Student: How does a nanobody grip a surface that mixes greasy patches, exposed backbone and several arginines? The target is pyocin activator protein PrtN.

Target sequence: MSDLVKRLESQFNTALLPAETVRVNFFPHLSEDTFNRRARANDLGFPIIRTDRSQKAAMFVHVDDLASYLESRRTVAVHEHVTLSRSMSHA

Starting nanobody: EVQLVESGGGLVQTGGSLRLSCTASGSSSGFSSAGWYRQVPGTQYELVAGINGRGSTNYEDSVKGRFTISRDNAKNTLYLQMNSLKPEDTGMYYCAGFNLRLFSRSWGQGTQVTVSS

Structure prediction before any mutation:
Amino acid sequence: MSDLVKRLESQFNTALLPAETVRVNFFPHLSEDTFNRRARANDLGFPIIRTDRSQKAAMFVHVDDLASYLESRRTVAVHEHVTLSRSMSHA
Amino acid sequence: EVQLVESGGGLVQTGGSLRLSCTASGSSSGFSSAGWYRQVPGTQYELVAGINGRGSTNYEDSVKGRFTISRDNAKNTLYLQMNSLKPEDTGMYYCAGFNLRLFSRSWGQGTQVTVSS
């Protein structure tokens, strides 16, 4: 279990976060409608867990998947920084 | 460690304005996303306004057109301009943000906004 996973579980006192909790805390710049539309379209970059197959089913995110997503976003940002620095060096 | 310090709350008449400020300090003070939240006693926190690192914003319906969130990256400061205030805007206002480099979410201590009729 990664250190980030432990911190997320401790902060929210659950391993399974309601999707709205994830939005309010990590995607405050997205409206509920936009966030939910992207969640239903699997367009957020992490899995969405539904209680059933209906469009009205409650949506959840597991802390493991959220932590993996956040870690990957940091890794991509670091890679982009190194790539830009390397391009400037070759110029 | 990132510290958030809010200011700008107070007592104001209906129709008045306030500007809240939230300054981030510490060795790694940037936020990838941040927002203003409020709590009326006996209720859960609600997101009032949010902003990301590229300046994209979102507002609760009840404050659209009256409140404006902004940031000053040079000062590591998040603002909430509140115009046309109503008594129902009364509450404790908090800023919060997520620092991707530190993998930490930080909350301020809160600042009280009271709108008298």
């Amino acid at each position: 279990m990664s250190d980030l996973v432990k911190r997320l579980e401790s902060q929210f006192n659950t391993a399974l976060l309601p999707a709205e909790t994830v939005r309010v805390n990590f995607f405050p710049h997205l409206s509920e409608d936009t966030f939910n539309r992207r969640a239903r379209a699997n367009d957020l970059g992490f899995p969405i867990i539904r209680t059933d197959r209906s469009q009205k089913a409650a949506m959840f995110v597991h802390v493991d998947d959220l932590a993996s997503y956040l870690e990957s976003r940091r890794t991509v940002a670091v890679h982009e920084h190194v790539t830009l620095s390397r391009s400037m060096s070759h110029a | 460690e990132v510290q958030l310090v809010e200011s700008g709350g107070g007592l104001v008449q209906t129709g008045g304005s306030l500007r809240l400020s939230c300054t981030a300090s510490g060795s790694s003070s940037g936020f990838s996303s941040a927002g203003w939240y409020r709590q009326v006693p006996g209720t859960q926190y609600e997101l009032v306004a949010g902003i990301n690192g590229r300046g994209s914003t979102n507002y609760e319906d009840s404050v659209k057109g009256r409140f404006t969130i902004s940031r000053d990256n040079a000062k590591n400061t998040l603002y909430l301009q509140m115009n046309s205030l109503k008594p129902e805007d009364t509450g404790m206002y908090y800023c919060a943000g997520f620092n991707l480099r530190l993998f930490s979410r930080s909350w301020g201590q809160g600042t009280q906004v009271t709108v008298s009729s």

Tutor: It has to cover the nonpolar parts while accommodating the polar ones. All structures and binding outcomes here are model predictions, not assay measurements. Numbering runs sequentially along each chain, not by an antibody scheme, and mutations are always in the binder.

Initially, its framework and CDR2 meet the target's Val24–Ser31 stretch, while CDR3 lies against helical residues, including target Leu4, Leu70 and Arg74.

Student: Take Ser33→Ile/Asn58→Gly/Leu102→Val/Phe103→Arg. Ser33 touches target Pro28, and Asn58 hydrogen-bonds to the target backbone at Pro28 and Leu30. Leu102 and Phe103 bond through their backbones to target Arg7, and Phe103 rests on target Leu4, Leu70, Glu71 and Arg74. Is the predicted binder stronger or weaker?

Tutor: Much weaker, with no reliable pose. Arginine between two target arginines may be repelled, but four simultaneous changes obscure the cause.

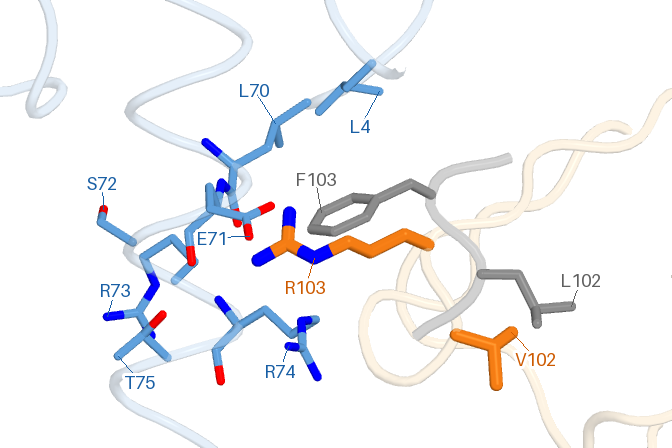
Phe103→Arg/Leu102→Val overlaid on the baseline pose near target Leu4, Leu70 and Arg74, with old side chains gray, new ones orange and target residues blue. The close-ups each come from a single predicted structure, whose polar contacts are dashed; the discussion ignores those that don't recur across predictions.

Student: In Ser29→Phe/Asn52→Ser, CDR1's Ser29 has no consistent contact, and Asn52 leans on target His29. Is predicted binding worse or better?

Tutor: Better, so this becomes the baseline. Ser52 still meets target His29 and Phe29 finds no regular partner, so the contacts leave the gain unexplained.

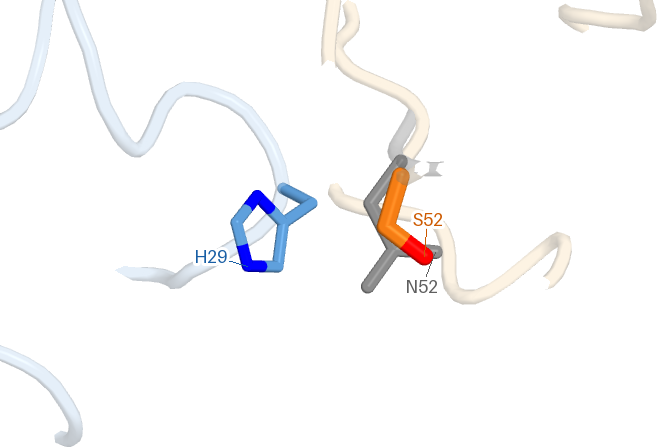
Asn52→Ser beside target His29.

Student: Neither Gly30 nor Ser32 steadily reaches the target. Would Gly30→Phe/Ser32→Leu likely compromise the hold?

Tutor: Unlikely; the predicted hold tightens, and both stay. Phe30 covers target Ala77, Val78 and His81, while Leu32 lies along target Arg73. Burying more nonpolar surface plausibly helps, since even arginine has a greasy stem.

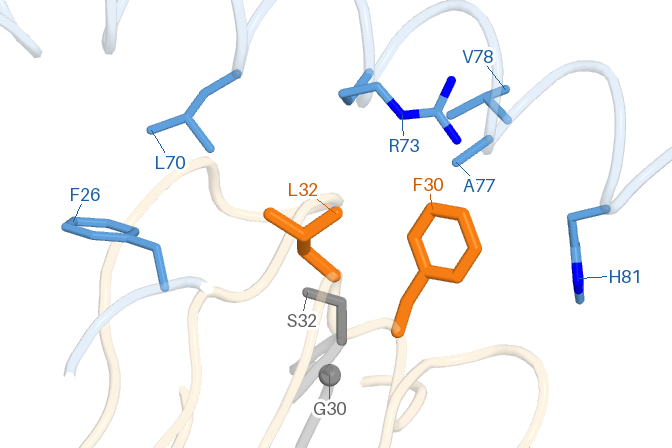
Gly30→Phe/Ser32→Leu with target Arg73, Ala77, Val78 and His81.

Student: Leu32 sits against target Arg73, and Leu100 against target Arg74. Does Leu32→Lys/Leu100→Asp make a stronger or weaker binder?

Tutor: Far weaker in the model, which cannot place it confidently. Lysine may repel target Arg73, and both charges replace nonpolar contacts.

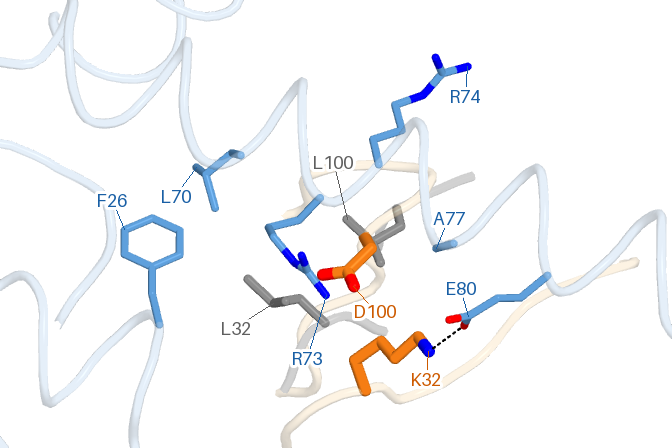
Leu100→Asp/Leu32→Lys near target Arg73 and Arg74.

Student: What about Thr57→Gly/Asn58→Lys/Phe103→Lys/Arg105→Gln? Thr57 grazes target His29, Asn58 and Phe103 keep their original contacts, and Arg105 hydrogen-bonds to target Asn25. Worse or better?

Tutor: Predicted binding is much worse, without a trustworthy pose. Several interactions are disturbed together, and two lysines arrive at an arginine-rich surface.

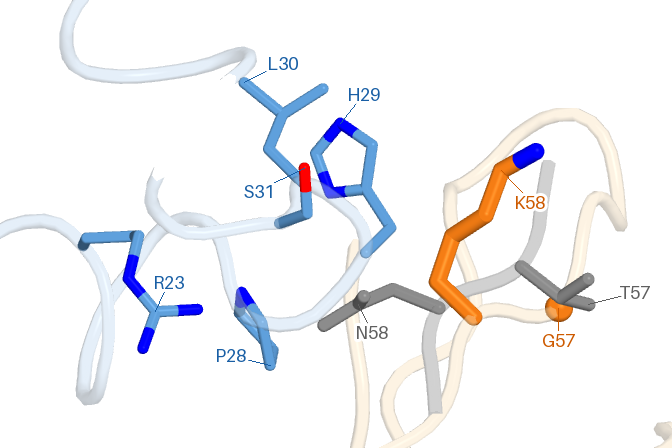
Asn58→Lys/Thr57→Gly overlaid on the baseline pose near target Arg23 and Pro28–Ser31.

Student: Would Asn58→Tyr/Phe103→Arg compromise the hold? It replaces the amide bonded to the target's loop and the ring against target Leu4 and Leu70.

Tutor: Yes, severely, the prediction suggests; no convincing pose emerges. Tyrosine may crowd the loop, and arginine may suit that leucine patch poorly. Either could suffice.

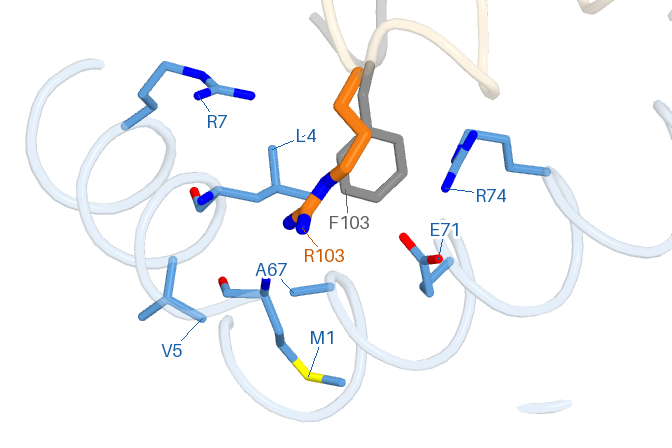
Phe103→Arg overlaid on the baseline pose near target Leu4, Arg7, Glu71 and Arg74.

Student: With Leu32→Arg/Ile51→Leu, one old residue contacts target Arg73 and the other only brushes target His29. Stronger or weaker?

Tutor: Much weaker, as computed. Arg32 puts positive charge close to target Arg73, while Leu51 remains marginal. Phe30 also loses target Ala77, and Phe98 loses target Leu4. Repulsion is the likely explanation, consistent with the Lys32 mutant.

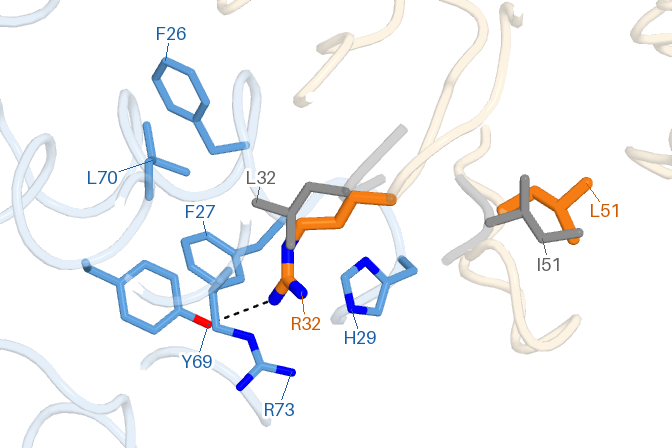
Leu32→Arg/Ile51→Leu near target His29, Leu70 and Arg73.

Student: Consider Ala34→Leu/Gly50→Arg/Asn58→Pro/Ser104→Gly. Ala34 and Gly50 skim target Pro28, Asn58 bonds to that loop, and Ser104 skims target Arg7. Is binding worse or better?

Tutor: Far worse by prediction, with no dependable pose. Proline cannot donate asparagine's hydrogen bonds, and arginine may not fit where glycine does, but neither is tested alone.

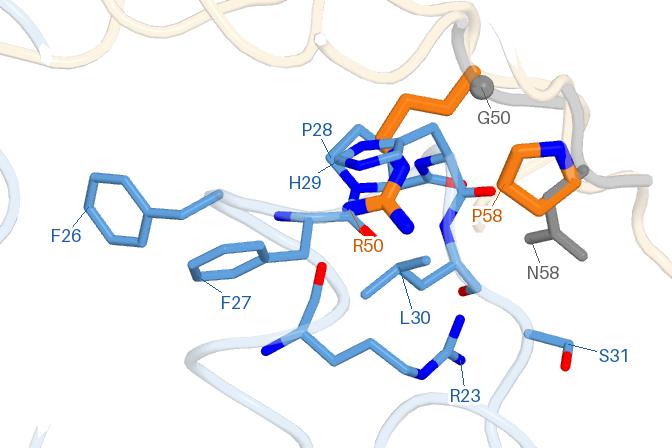
Asn58→Pro/Gly50→Arg overlaid on the baseline pose near target Pro28, His29 and Leu30.

Student: Ser52 touches target His29, and Phe103 touches target Leu4, Leu70, Glu71 and Arg74. Would Ser52→Asp/Phe103→Leu compromise the hold?

Tutor: Unlikely; it is predicted to tighten, giving a new baseline. Asp52 stays against target His29. Leu103 keeps target Glu71, Arg74 and the backbone bond to Arg7, while Leu100 gains contact with target Arg73 and a backbone bond to Arg74. The smaller nonpolar residue may let CDR3 settle differently, though Asp52 could also contribute.

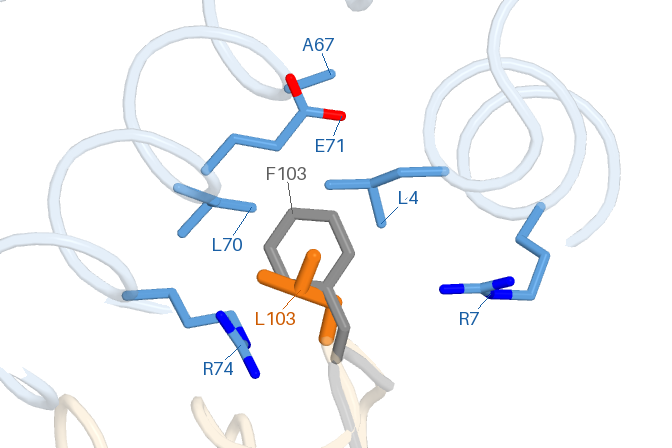
Phe103→Leu among target Leu4, Arg7, Glu71 and Arg74.

Student: Phe30 covers target Ala77, Val78 and His81, and Gly35 scarcely reaches target Pro28. Is Phe30→Tyr/Gly35→Trp a stronger or weaker binder?

Tutor: The model makes it far weaker and finds no secure pose. Tryptophan may be too bulky, or tyrosine's hydroxyl costly to bury.

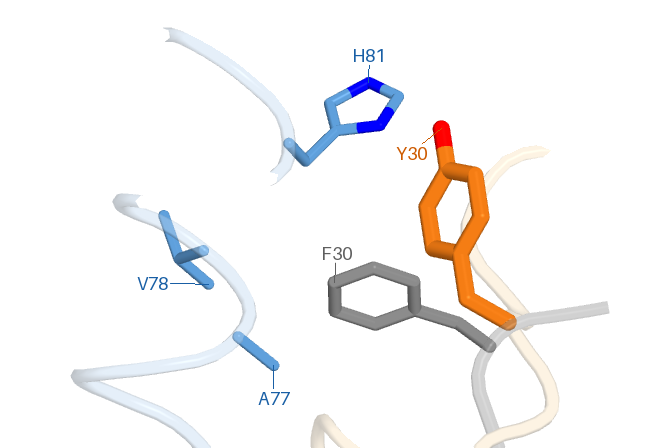
Phe30→Tyr overlaid on the baseline pose beside target Ala77, Val78 and His81.

Student: Take Ser33→Ala/Ile51→Val/Ser56→Thr/Asn58→Arg. Ser33 now hydrogen-bonds to target His29, which Ile51 and Ser56 just graze, and Asn58 still bonds to the loop's backbone. Worse or better?

Tutor: Much worse, in prediction. Ala33 retains only target Pro28, Val51 stays marginal, and Thr56 meets target His29. Arg58 touches the loop without the backbone bonds and approaches target Arg23. Lost hydrogen bonds and repulsion probably outweigh the added contact.

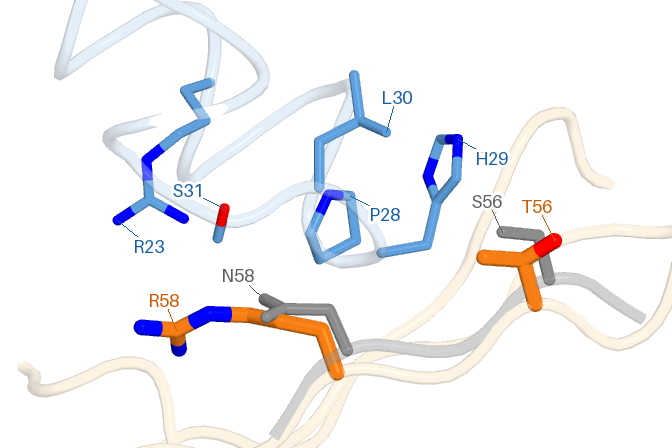
Asn58→Arg/Ser56→Thr near target Arg23, His29 and Ser31.

Student: Would Ala34→Met/Asn58→Ser/Leu100→Val/Leu102→Glu compromise the hold? Ala34 brushes target Pro28, Asn58 bonds to the loop, Leu100 contacts target Arg73 and Arg74, and Leu102 now barely meets target Arg7.

Tutor: Unlikely; the computed hold tightens, and all four carry forward. Ser58 hydrogen-bonds to target Ser31's backbone, Val100 keeps both arginines, and Met34 and Glu102 remain peripheral. Phe29 now reaches target Ala77, His81 and Leu84. That added burial may matter, but no single mutation can claim the gain.

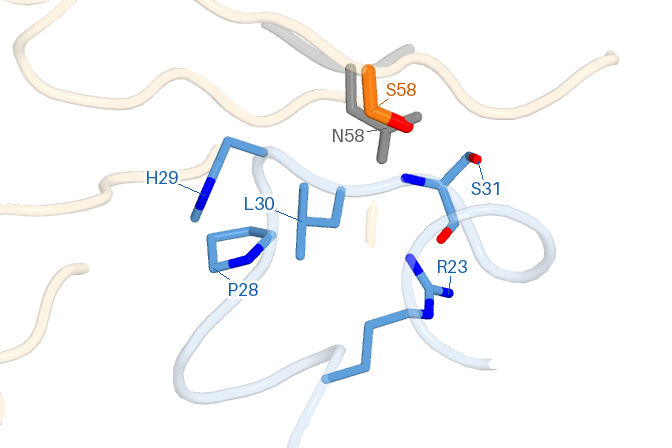
Asn58→Ser beside target His29, Leu30 and Ser31.

Student: Arg101 bonds through its backbone to target Arg74, and Arg105 bonds to target Asn25. Is Arg101→Lys/Arg105→His stronger or weaker?

Tutor: Predicted to be far weaker, with the pose unresolved. Histidine may be too short to reach target Asn25, whereas a backbone bond should survive a side-chain swap.

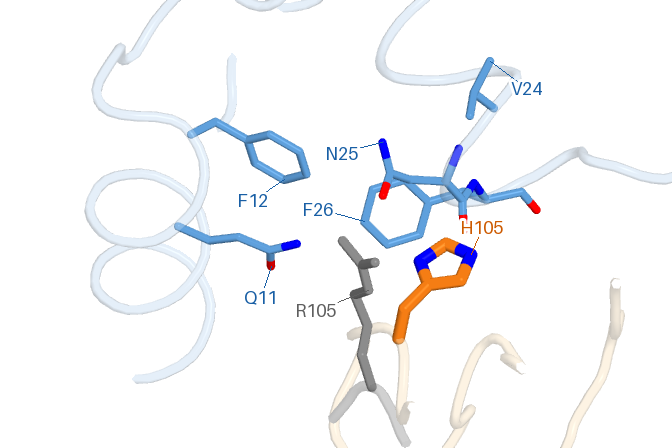
Arg105→His overlaid on the baseline pose near target Val24, Asn25 and Phe26.

Student: Ser56→Asn/Arg101→Lys changes a residue grazing target His29 and again the one bonded to target Arg74. Worse or better?

Tutor: Neither; predicted binding is about the same, and the baseline stands. Lys101 keeps the backbone bond, and Asn56 stays marginal. That points to His105 as the previous mutant's problem.

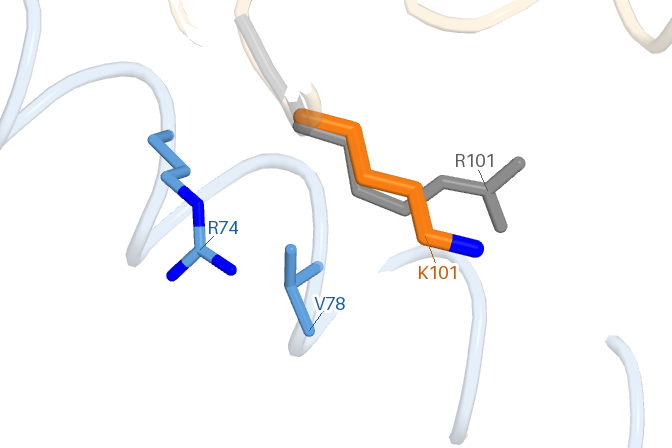
Arg101→Lys near target Arg74 and Val78.

Student: Would Phe30→Met/Ser33→Ile compromise the hold? Phe30 lies on the target helix around Val78, and Ser33 bonds to target His29.

Tutor: Yes, greatly, in the model. Ile33 touches target Pro28 and His29 without the hydrogen bond, and Met30 only skims target Leu84. Phe29 loses its helix contacts as binder Phe31 takes over target Ala77 and His81. CDR1 apparently rearranges unfavorably.

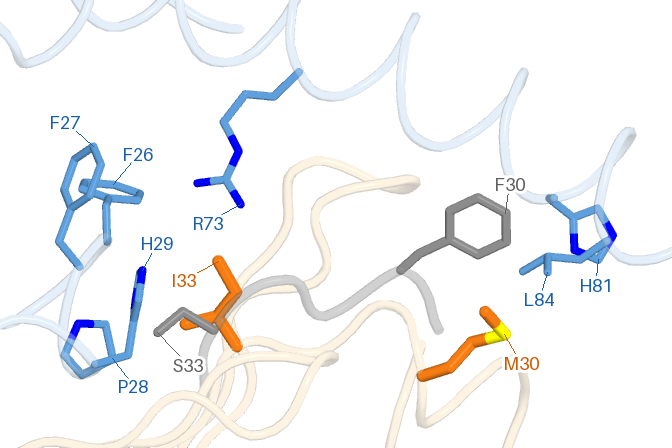
Ser33→Ile/Phe30→Met near target Pro28, His29, His81 and Leu84.

Student: Ile51 brushes target His29, and Val100 rests on target Arg73 and Arg74. Is Ile51→Gln/Val100→Asp stronger or weaker?

Tutor: Weaker, as predicted, so the baseline remains. Asp100 forms a salt bridge with target Arg73 but loses Arg74, while Gln51 stays marginal. Binder Phe31 again replaces Phe29 on the helix. The salt bridge may not repay the lost packing, though Gln51 could share the blame.

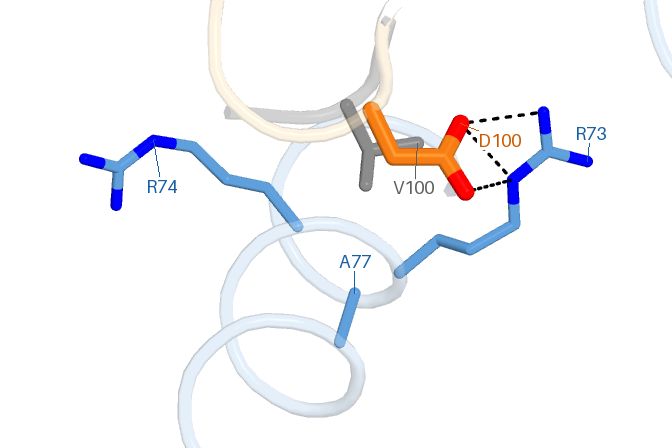
Val100→Asp beside target Arg73, Arg74 and Ala77.

Student: Which design is best overall?

Tutor: The current baseline, predicted to bind far better than the start, with a confidently modelled interface. It carries Ser29→Phe/Gly30→Phe/Ser32→Leu/Ala34→Met/Asn52→Asp/Asn58→Ser/Leu100→Val/Leu102→Glu/Phe103→Leu.

Final sequence: EVQLVESGGGLVQTGGSLRLSCTASGSSFFFLSMGWYRQVPGTQYELVAGIDGRGSTSYEDSVKGRFTISRDNAKNTLYLQMNSLKPEDTGMYYCAGFNVRELSRSWGQGTQVTVSS

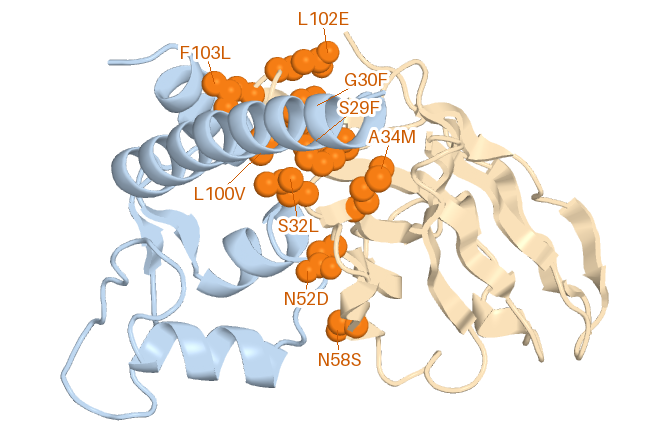
The final complex, with the target pale blue, the binder pale orange and side chains differing from the start as orange spheres.

Student: So what does this target want?

Tutor: The predictions favor nonpolar cover for its helices. That means binder Phe29 and Phe30 over the target's Ala77–Leu84 stretch, Leu32 and Val100 along target Arg73, and Phe98 and Leu103 against target Leu4.

Around the target's loop, they favor small polar residues: binder Ser33 bonding to target His29, Asp52 beside it, and serine or asparagine at binder position 58 bonding to backbone. Binder Arg105 holds target Asn25, while Tyr37 and Leu47, never varied, meet target Val24.

They disfavor positive charge at binder positions 32, 58 and 103, aspartate at 100, and replacing Phe30, Ser33 or Arg105, although all this comes from combined mutations. Beside this target's arginines, nonpolar packing is predicted to serve better than the one salt bridge seen.